# Shaping an antibody interface against a putative quinol monooxygenase

The target is a putative quinol monooxygenase from Altererythrobacter, possibly a single domain of it. Its site combines helices with neighboring strands, and the binder is an antibody Fv.

Target sequence: MIIVMGYIGLPAAEQDKAMEAISALVSATRQEVGCISYSFARDLLDPDIVRISEEWASEDALKAHGQQPHMAEFGKVAATLGITARALNRYVAGDGVPI

Starting design: VH: QVQLQESGPGLVKPSETLSLTCTVSGGSISGLLVTWIRQPPGKGLEWIGYITSSGSTEYNPSLKSRVTISVDTSKSQFSLKLSSVTAADTAVYYCATPRRDRIFSDGSADVWGHGTTVTVSS VL: DIQMTQSPSSVSASVGDRVTITCRASQGIIFDLAWYQQKPGKAPKLLIYAAKNLQSGVPSRFSGSGSGTDFTLTISSLQPEDFATYYCQQSYMGTFTFGQGTKVEIK

Modelled complex:
């Protein structure tokens, strides 16, 4: 299993402008083969941070995600935004165990 | 801030295995991604692959069948092995790592070793 | 496999000239593009990361632009120390590919 997590710096006004594009991206991504979970979330304590969490069944599924049309469409919108930071990593993980 | 230094034999015979080490100093290797890149004489840069300190790898598809990258966390060392070498593998070999930048983290390499020249010759 | 094509292969320019180098990706990479400068006998030096962000310590005459597939490095007023070879590099989705390089030479 592959976990992707981290954040982007995106001022609150930029988040509002991006909401439709984020909704389209998340909806389409959740339908991809091998997508276990996919979320963008506002950070409760830092309003200019958007937290990103993803779970993928395999590295191949994650690579295929990067080539999807909805990723390209979001990329066009992202290029117009005032993104101030990005810290995203992928991790190889075993199966989840409830805690 | 970490520093990187490549080491290994400068001369390798055809059909043998090229073996290089990247030694990390000046900080912890925890969370590092170390990338190997080469440059043939008078030519451009070619990425070989990378490894994380936890052992996760990604390889250039054109080299994947011949390359192995590994880590020895106890020695703060990363290793490159390239098998079945030919004259085409003659190059300067670099190790590099993205230094964490508080603005962006994107995998681009901003800390480089000095490079080590490997010549493949009979 | 994402291929990166730089143009021109070389440019002959004078001190004070504006120099523009382009890089094209074989597929969309959003903004996951870096620019490097390399002088003979030296390791590459990172100039620009994430298409447009200037690396710490790099002069403001360097700028990057573009997104998707088409990217540009601009040197607004060429200085003697800028005669070097420049490479773009994509890092989209954790794979890396360099362009073939652009040599900037004194006219």
């Amino acid at each position: 299993m592959i976990i992707v997590m981290g954040y982007i710096g995106l001022p609150a006004a930029e988040q509002d402008k991006a909401m439709e594009a984020i909704s389209a991206l998340v909806s389409a991504t959740r339908q991809e083969v091998g997508c276990i979970s996919y979320s963008f979330a506002r950070d409760l304590l830092d309003p200019d941070i958007v937290r990103i969490s993803e779970e993928w069944a395999s590295e191949d599924a994650l690579k295929a995600h990067g080539q999807q049309p909805h990723m390209a469409e979001f990329g066009k919108v992202a290029a117009t935004l005032g993104i101030t930071a990005r810290a995203l990593n992928r991790y190889v993980a075993g199966d989840g165990v409830p805690i | 801030q970490v520093q990187l230094q490549e080491s290994g034999p400068g001369l390798v015979k055809p059909s043998e295995t090229l073996s290089l080490t990247c030694t990390v100093s000046g900080g912890s290797i925890s969370g590092l991604l170390v990338t190997w890149i080469r440059q043939p004489p008078g030519k451009g840069l070619e990425w070989i692959g990378y490894i994380t300190s936890s052992g996760s790898t990604e390889y250039n598809p054109s080299l994947k069948s011949r390359v192995t990258i590994s880590v020895d966390t106890s020695k703060s060392q990363f290793s490159l092995k390239l098998s079945s070498v030919t004259a085409a593998d003659t190059a300067v070999y670099y190790c590099a790592t993205p230094r964490r930048d508080r603005i962006f983290s994107d995998g681009s390499a901003d800390v480089w070793g000095h490079g080590t020249t490997v010549t493949v010759s009979s | 496999d994402i291929q990166m094509t730089q143009s021109p292969s070389s440019v002959s320019a004078s001190v004070g000239d504006r120099v523009t180098i382009t890089c094209r990706a074989s597929q969309g990479i959003i903004f996951d593009l870096a620019w490097y400068q390399q002088k003979p006998g030296k390791a590459p030096k990172l100039l620009i990361y994430a298409a447009k962000n200037l690396q710490s310590g790099v002069p403001s005459r360097f700028s990057g632009s573009g997104s998707g597939t088409d990217f540009t490095l601009t040197i607004s007023s060429l200085q003697p120390e800028d005669f070097a070879t420049y490479y773009c590099q994509q890092s989209y989705m954790g794979t890396f590919t360099f362009g073939q390089g652009t040599k900037v030479e004194i006219k």

The helical part of the site includes Lys63, Gly66, Phe74 and Gly75, while the strands contribute Tyr7 and the stretch from Thr84 to Val92. Numbering is sequential along each chain. Binder residues are marked heavy-chain or light-chain, and unmarked residues are the target's.

All structures and effects here come from computational prediction of the interface, not from measurement. Each trial is compared with the baseline, the best design so far.

## 1. Heavy-chain D106N and light-chain Y92E

Heavy-chain Asp106 grazes Arg86, while light-chain Tyr92 rests on Gly66 and hydrogen-bonds to its backbone. What happens when they become asparagine and glutamate?

Result: Predicted affinity is much lower, and the binder cannot be placed reliably. Glutamate is plausibly a poor substitute for a ring lying against glycine, though either substitution could be responsible.

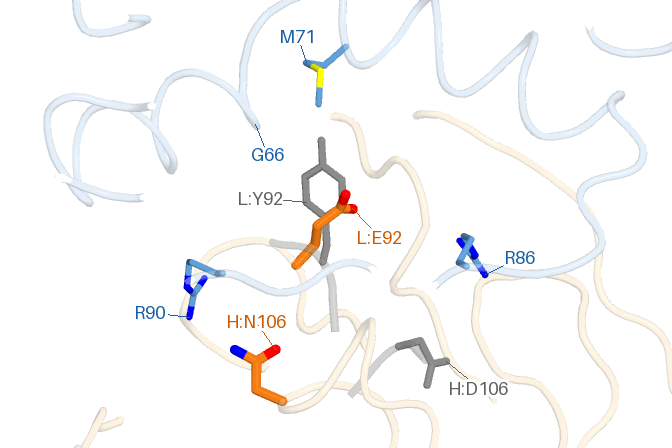
Light-chain Y92E and heavy-chain D106N near Gly66, Arg86 and Arg90, with old side chains gray, new ones orange and target residues blue. These views use one predicted model apiece and draw its polar contacts as dashes; the text goes by what most predictions agree on, which may be fewer bonds.

## 2. Heavy-chain S56G and light-chain Y92N

Heavy-chain Ser56 only just reaches Val92. How does glycine fare there, with asparagine replacing light-chain Tyr92 over Gly66?

Result: The variant ranks far lower, with an uncertain pose. Asparagine can form hydrogen bonds, but probably lacks the reach and broad face of tyrosine.

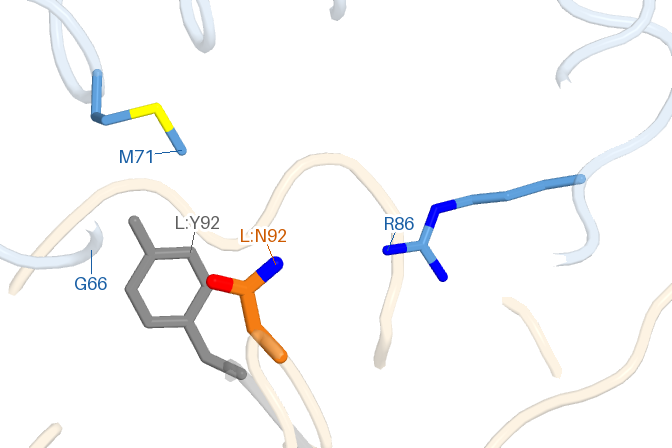
Light-chain Y92N with Gly66, Met71 and Arg86.

## 3. Heavy-chain I103L and F104Q

Heavy-chain Ile103 hydrogen-bonds to Arg86, backbone to backbone, and heavy-chain Phe104 lies along Ile83 through Arg86. What do leucine and glutamine do here?

Result: The pair is predicted to be deleterious. No dependable structure emerges, so contacts cannot explain the loss.

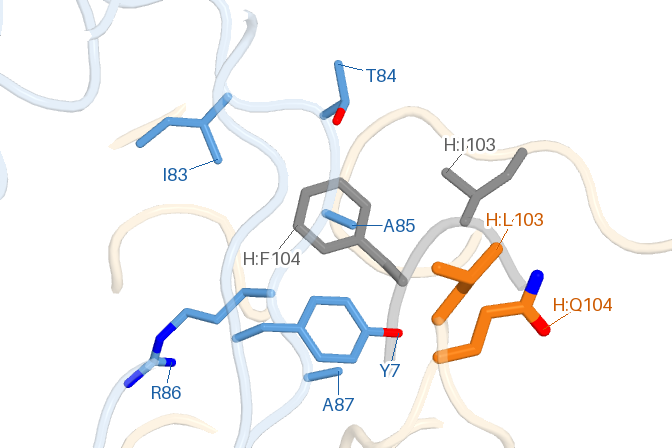
Heavy-chain I103L and F104Q with Tyr7 and Ile83 through Ala87.

## 4. Heavy-chain I103S and F104P

What if the same two residues beside Arg86 become serine and proline?

Result: This design ranks far lower, and its placement is unresolved. Shrinking one side chain while constraining the adjacent backbone may reshape the loop, but the two effects cannot be separated.

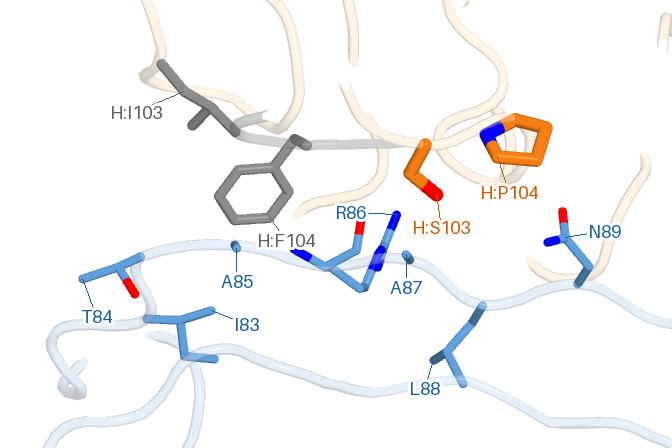
Heavy-chain I103S and F104P, laid onto the baseline pose, with Ile83 through Asn89.

## 5. Heavy-chain F104Y and light-chain D32Q

Heavy-chain Phe104 covers Ile83 through Arg86, and light-chain Asp32 forms a salt bridge with Arg86. What follows from adding a hydroxyl to the ring and swapping the acid for an amide?

Result: Predicted affinity is far lower, and no trustworthy pose is found. Neutral glutamine cannot form the salt bridge, a likely cost, although the hydroxyl may contribute.

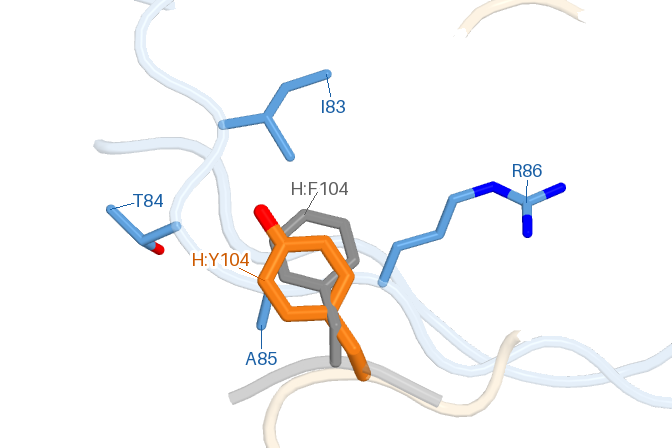
Heavy-chain F104Y with Ile83 through Arg86.

## 6. Heavy-chain S56I and light-chain I30F

Heavy-chain Ser56 brushes Val92, and light-chain Ile30 sits against Gly75. How does the site respond to larger, nonpolar side chains at both positions?

Result: The pair is predicted to be strongly beneficial, and both substitutions enter the baseline. Heavy-chain Ile56 now presses against Val92, while light-chain Phe30 spreads across Phe74, Gly75 and Ala78. Glycine and alanine leave room on a helix for a ring, and both substitutions probably bury more nonpolar surface. Neither can be credited alone.

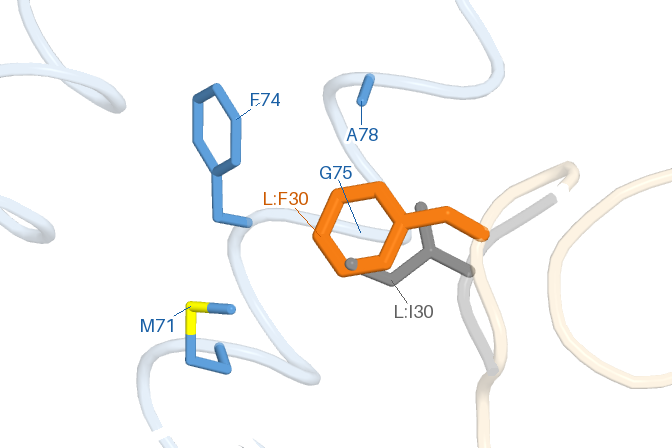
Light-chain I30F with Met71, Phe74, Gly75 and Ala78.

## 7. Light-chain F31Y and Y92R

Light-chain Phe31 contacts Ile83 and Arg86, and light-chain Tyr92 covers Gly66. What comes of tyrosine and arginine in their places?

Result: The variant ranks far below the new baseline and has no reliable pose. Arginine may fit poorly over Gly66, and it adds positive charge near an arginine-bearing surface.

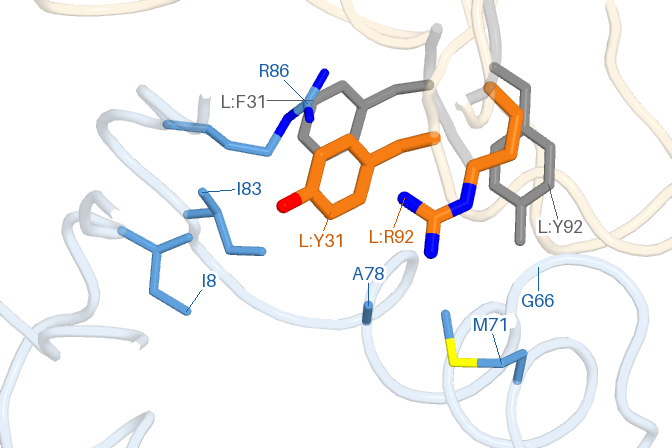
Light-chain F31Y and Y92R with Gly66, Met71, Ile83 and Arg86.

## 8. Light-chain F30Y and F31Y

Light-chain Phe30 lies on Phe74, Gly75 and Ala78, and light-chain Phe31 on Ile83 and Arg86. What if each ring gains a hydroxyl?

Result: Predicted affinity is lower. Light-chain Tyr30 keeps its packing and hydrogen-bonds to the backbones of Met71 and Gly75. However, light-chain Tyr31 retains only Ile83, which heavy-chain Phe104 no longer contacts. The new bonds may not repay the lost packing and the cost of stripping water from hydroxyls.

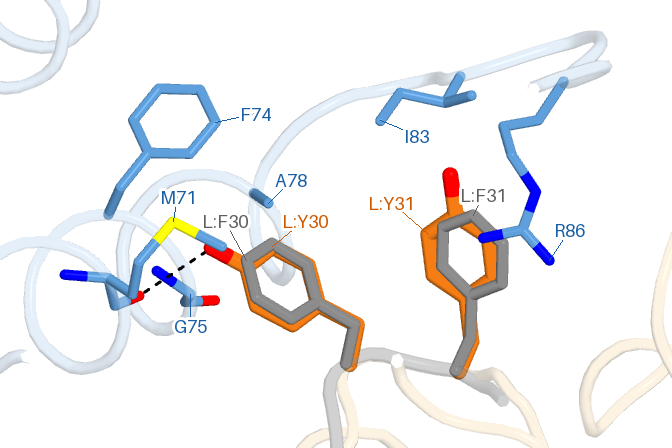
Light-chain F30Y and F31Y with Met71, Phe74, Gly75, Ile83 and Arg86.

## 9. Heavy-chain F104E and S105M

Heavy-chain Phe104 spans Ile83 through Arg86, and heavy-chain Ser105 shares a backbone hydrogen bond with Arg86. How do glutamate and methionine compare?

Result: The design ranks lower. The pose shifts, with heavy-chain Glu104 against Tyr7 and Ala87 and heavy-chain Met105 skimming Leu88 and Asn89. These contacts apparently do not compensate for the old ones, perhaps because a charge now meets largely nonpolar neighbors.

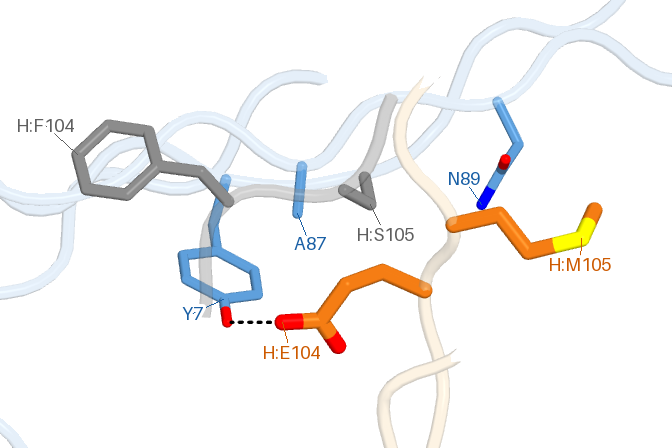
Heavy-chain F104E and S105M with Tyr7, Ala87 and Asn89, the old binder laid onto the new pose.

## 10. Heavy-chain F104T and light-chain G94Q

Light-chain Gly94 makes marginal contact with Arg90. What if it grows to glutamine while heavy-chain Phe104, along Ile83 through Arg86, shrinks to threonine?

Result: The combination is predicted to be strongly deleterious. Light-chain Gln94 hydrogen-bonds to Glu59 and the Lys63 backbone and lies against Leu62, Lys63 and Arg90, and light-chain Phe30 reaches Arg86. Yet heavy-chain Thr104 makes no consistent contact, a loss that may outweigh those gains.

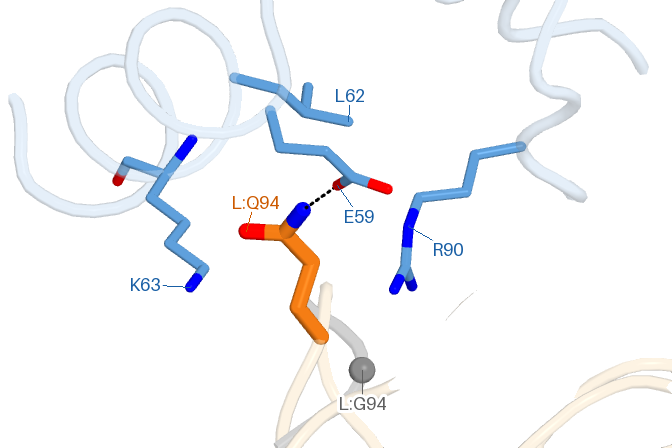
Light-chain G94Q with Glu59, Leu62, Lys63 and Arg90.

## 11. Heavy-chain E58Q and light-chain D32Y

Heavy-chain Glu58 forms salt bridges with Lys63 and Arg90 but sits near the like-charged Glu59. Light-chain Asp32 pairs with Arg86. What does replacing both acids with neutral residues do?

Result: Predicted affinity is much lower, and the pose is uncertain. Any relief of repulsion from Glu59 seems too small to offset the missing salt bridges.

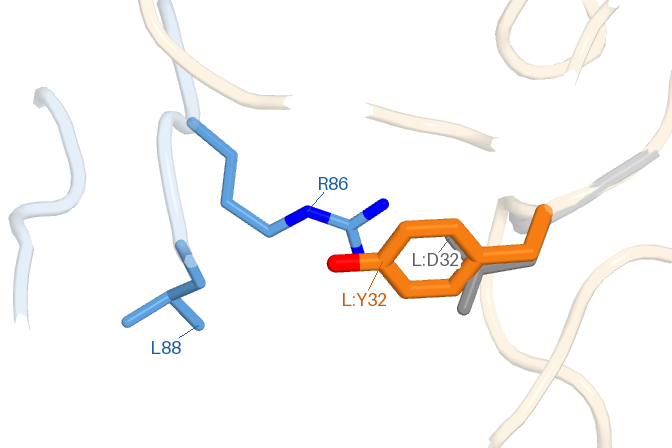
Light-chain D32Y, laid onto the baseline pose, with Arg86 and Leu88.

## 12. Light-chain F31M and Y92R

Suppose flexible methionine replaces light-chain Phe31 against Ile83 and Arg86, while arginine replaces light-chain Tyr92 at Gly66. Where does the design rank?

Result: It ranks far lower and cannot be placed with confidence. Light-chain Y92R has now fared poorly with different partners, which casts suspicion on the arginine without isolating it.

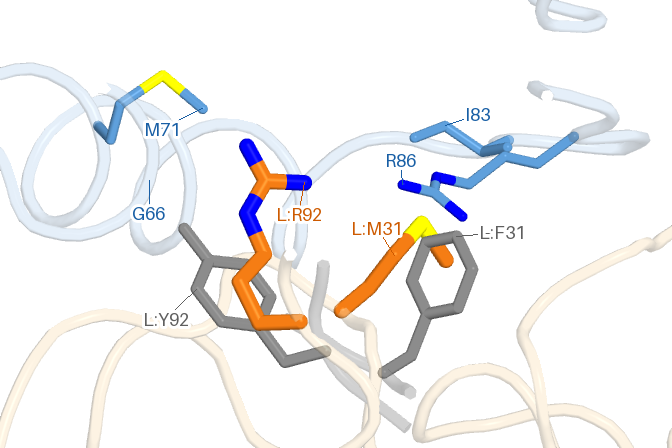
Light-chain F31M and Y92R with Gly66, Met71, Ile83 and Arg86.

## 13. Heavy-chain Y50W and light-chain G94P

Heavy-chain Tyr50 hydrogen-bonds to Arg90, which light-chain Gly94 lightly touches. How do tryptophan and proline suit this corner?

Result: They are predicted to be strongly deleterious, leaving no dependable pose. Tryptophan lacks the hydroxyl that can accept a bond from arginine, and proline restricts a flexible backbone. Either could matter.

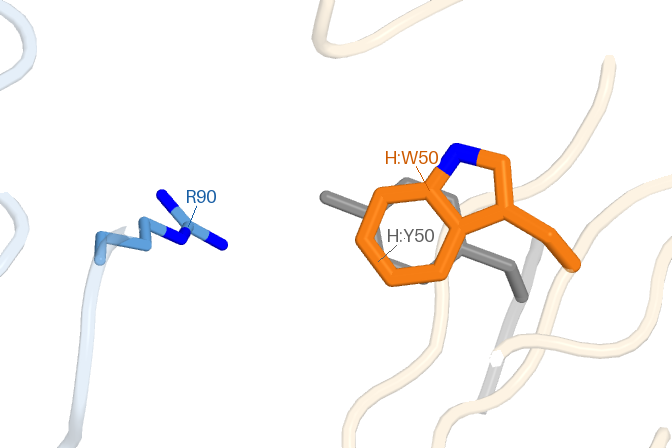
Heavy-chain Y50W with Arg90.

## 14. Heavy-chain Y50F and light-chain D32S

Heavy-chain Tyr50 bonds to Arg90, and light-chain Asp32 balances the charge of Arg86. What happens when both side chains are trimmed?

Result: Predicted affinity is far lower. Heavy-chain Phe50 hardly reaches Arg90, and light-chain Ser32 offers Arg86 a hydrogen bond in place of a salt bridge. The pose shifts: heavy-chain Asp101 engages Tyr7 and the heavy-chain Ile103 backbone bonds to Asn89, but heavy-chain Phe104 leaves Ile83 through Ala85. The original arginine contacts probably help position the binder.

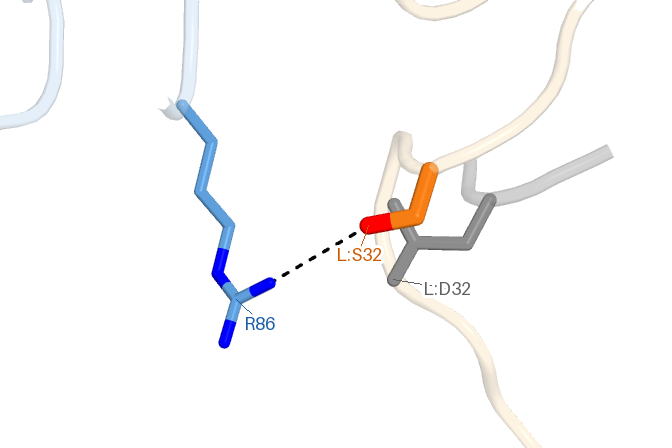
Light-chain D32S with Arg86.

## 15. Heavy-chain I103R and S105M

In the baseline, heavy-chain Ile103 rests on Ala85, and heavy-chain Ser105 bonds to Arg86, backbone to backbone. What do the longer arginine and methionine bring?

Result: Predicted affinity is higher, and both substitutions are carried forward. Heavy-chain Arg103 keeps the Ala85 contact and hydrogen-bonds to the Thr84 backbone, while heavy-chain Met105 meets Ala87. Both form backbone hydrogen bonds with Arg86, so the gain plausibly comes from adding side-chain contacts while pairing with the strand.

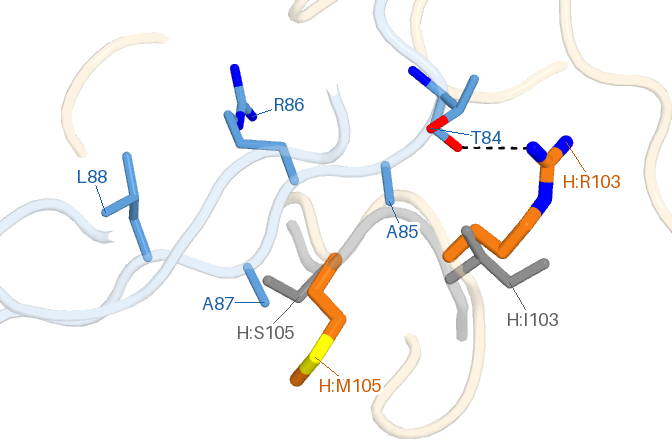
Heavy-chain I103R and S105M with Thr84 through Leu88.

## 16. Heavy-chain F104P and light-chain F31I

Heavy-chain Phe104 runs along Ile83 through Arg86, and light-chain Phe31 also contacts Ile83 and Arg86. What if these rings give way to proline and isoleucine?

Result: The design ranks higher and becomes the baseline. In a shifted pose, heavy-chain Pro104 nestles against Tyr7, Ala87 and Asn89, light-chain Ile31 covers Ile83, Ala85 and Arg86, and light-chain Phe30 gains Arg86. Heavy-chain Arg103 and heavy-chain Met105 lose their backbone bonds to Arg86, and the methionine trades Ala87 for packing and a backbone hydrogen bond with Asn89.

The light chain seems to cover the old patch while the heavy-chain loop takes up another. The same proline was part of a far lower-ranking design in trial 4, so its effect probably depends on its neighbors.

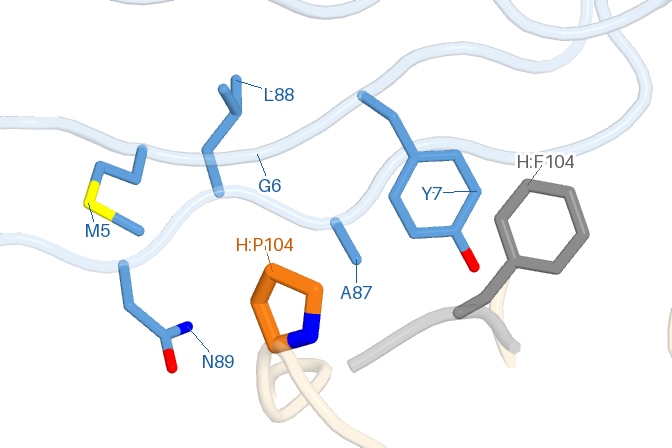
Heavy-chain F104P with Tyr7, Ala87 and Asn89, the old binder laid onto the new pose.

## 17. Heavy-chain Y50W and light-chain Y92R

Heavy-chain Tyr50 still bonds to Arg90, and light-chain Tyr92 to the Gly66 backbone. How do tryptophan and arginine fare on this baseline?

Result: The pair is predicted to be strongly deleterious, with no reliable placement, and the baseline stands. Losing the tyrosines' hydrogen bonds is a likely cause.

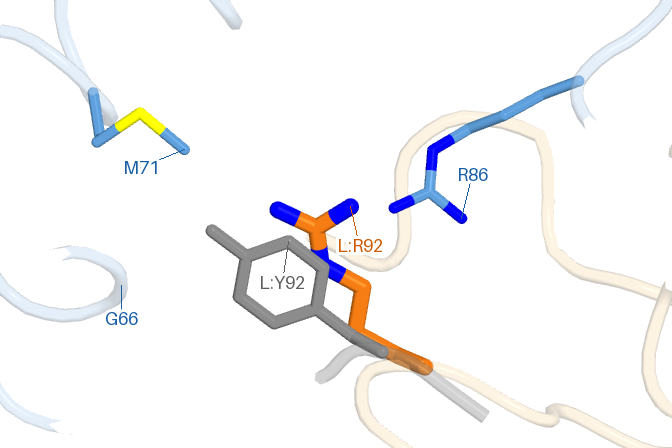
Light-chain Y92R with Gly66, Met71 and Arg86.

## What the predictions favor

The best design comes from trial 16 and ranks far higher than the start. It carries heavy-chain S56I, I103R, F104P and S105M, and light-chain I30F and F31I.

Final design: VH: QVQLQESGPGLVKPSETLSLTCTVSGGSISGLLVTWIRQPPGKGLEWIGYITSSGITEYNPSLKSRVTISVDTSKSQFSLKLSSVTAADTAVYYCATPRRDRRPMDGSADVWGHGTTVTVSS VL: DIQMTQSPSSVSASVGDRVTITCRASQGIFIDLAWYQQKPGKAPKLLIYAAKNLQSGVPSRFSGSGSGTDFTLTISSLQPEDFATYYCQQSYMGTFTFGQGTKVEIK

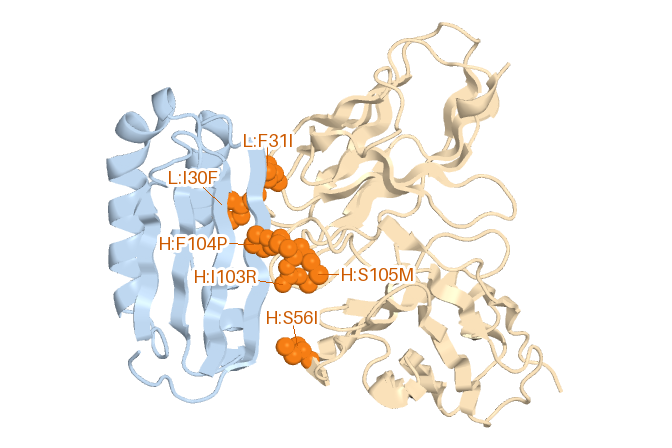
The final complex, with the target pale blue, the binder pale orange and side chains that differ from the start as orange spheres.

Because substitutions come in pairs, preferences at single positions are inferences. The predictions favor keeping acids opposite the target's positive charges: light-chain Asp32 for Arg86, and heavy-chain Glu58 for Lys63 and Arg90. They also favor heavy-chain Tyr50 bonding to Arg90 and light-chain Tyr92 lying over Gly66. Every design that replaces any of these ranks far lower.

Around those anchors, they favor nonpolar packing: a phenyl ring at light-chain position 30 over the Gly75 helix, and branched side chains at light-chain position 31 by Ile83 and heavy-chain position 56 by Val92. Heavy-chain positions 103 to 105 are best treated as a unit, with arginine, proline and methionine ranking highest alongside light-chain Ile31.

The changes to avoid are neutralizing the acids, replacing the anchoring tyrosines, putting glutamine, glutamate or threonine at heavy-chain position 104, and adding side-chain hydrogen bonds at the expense of established packing.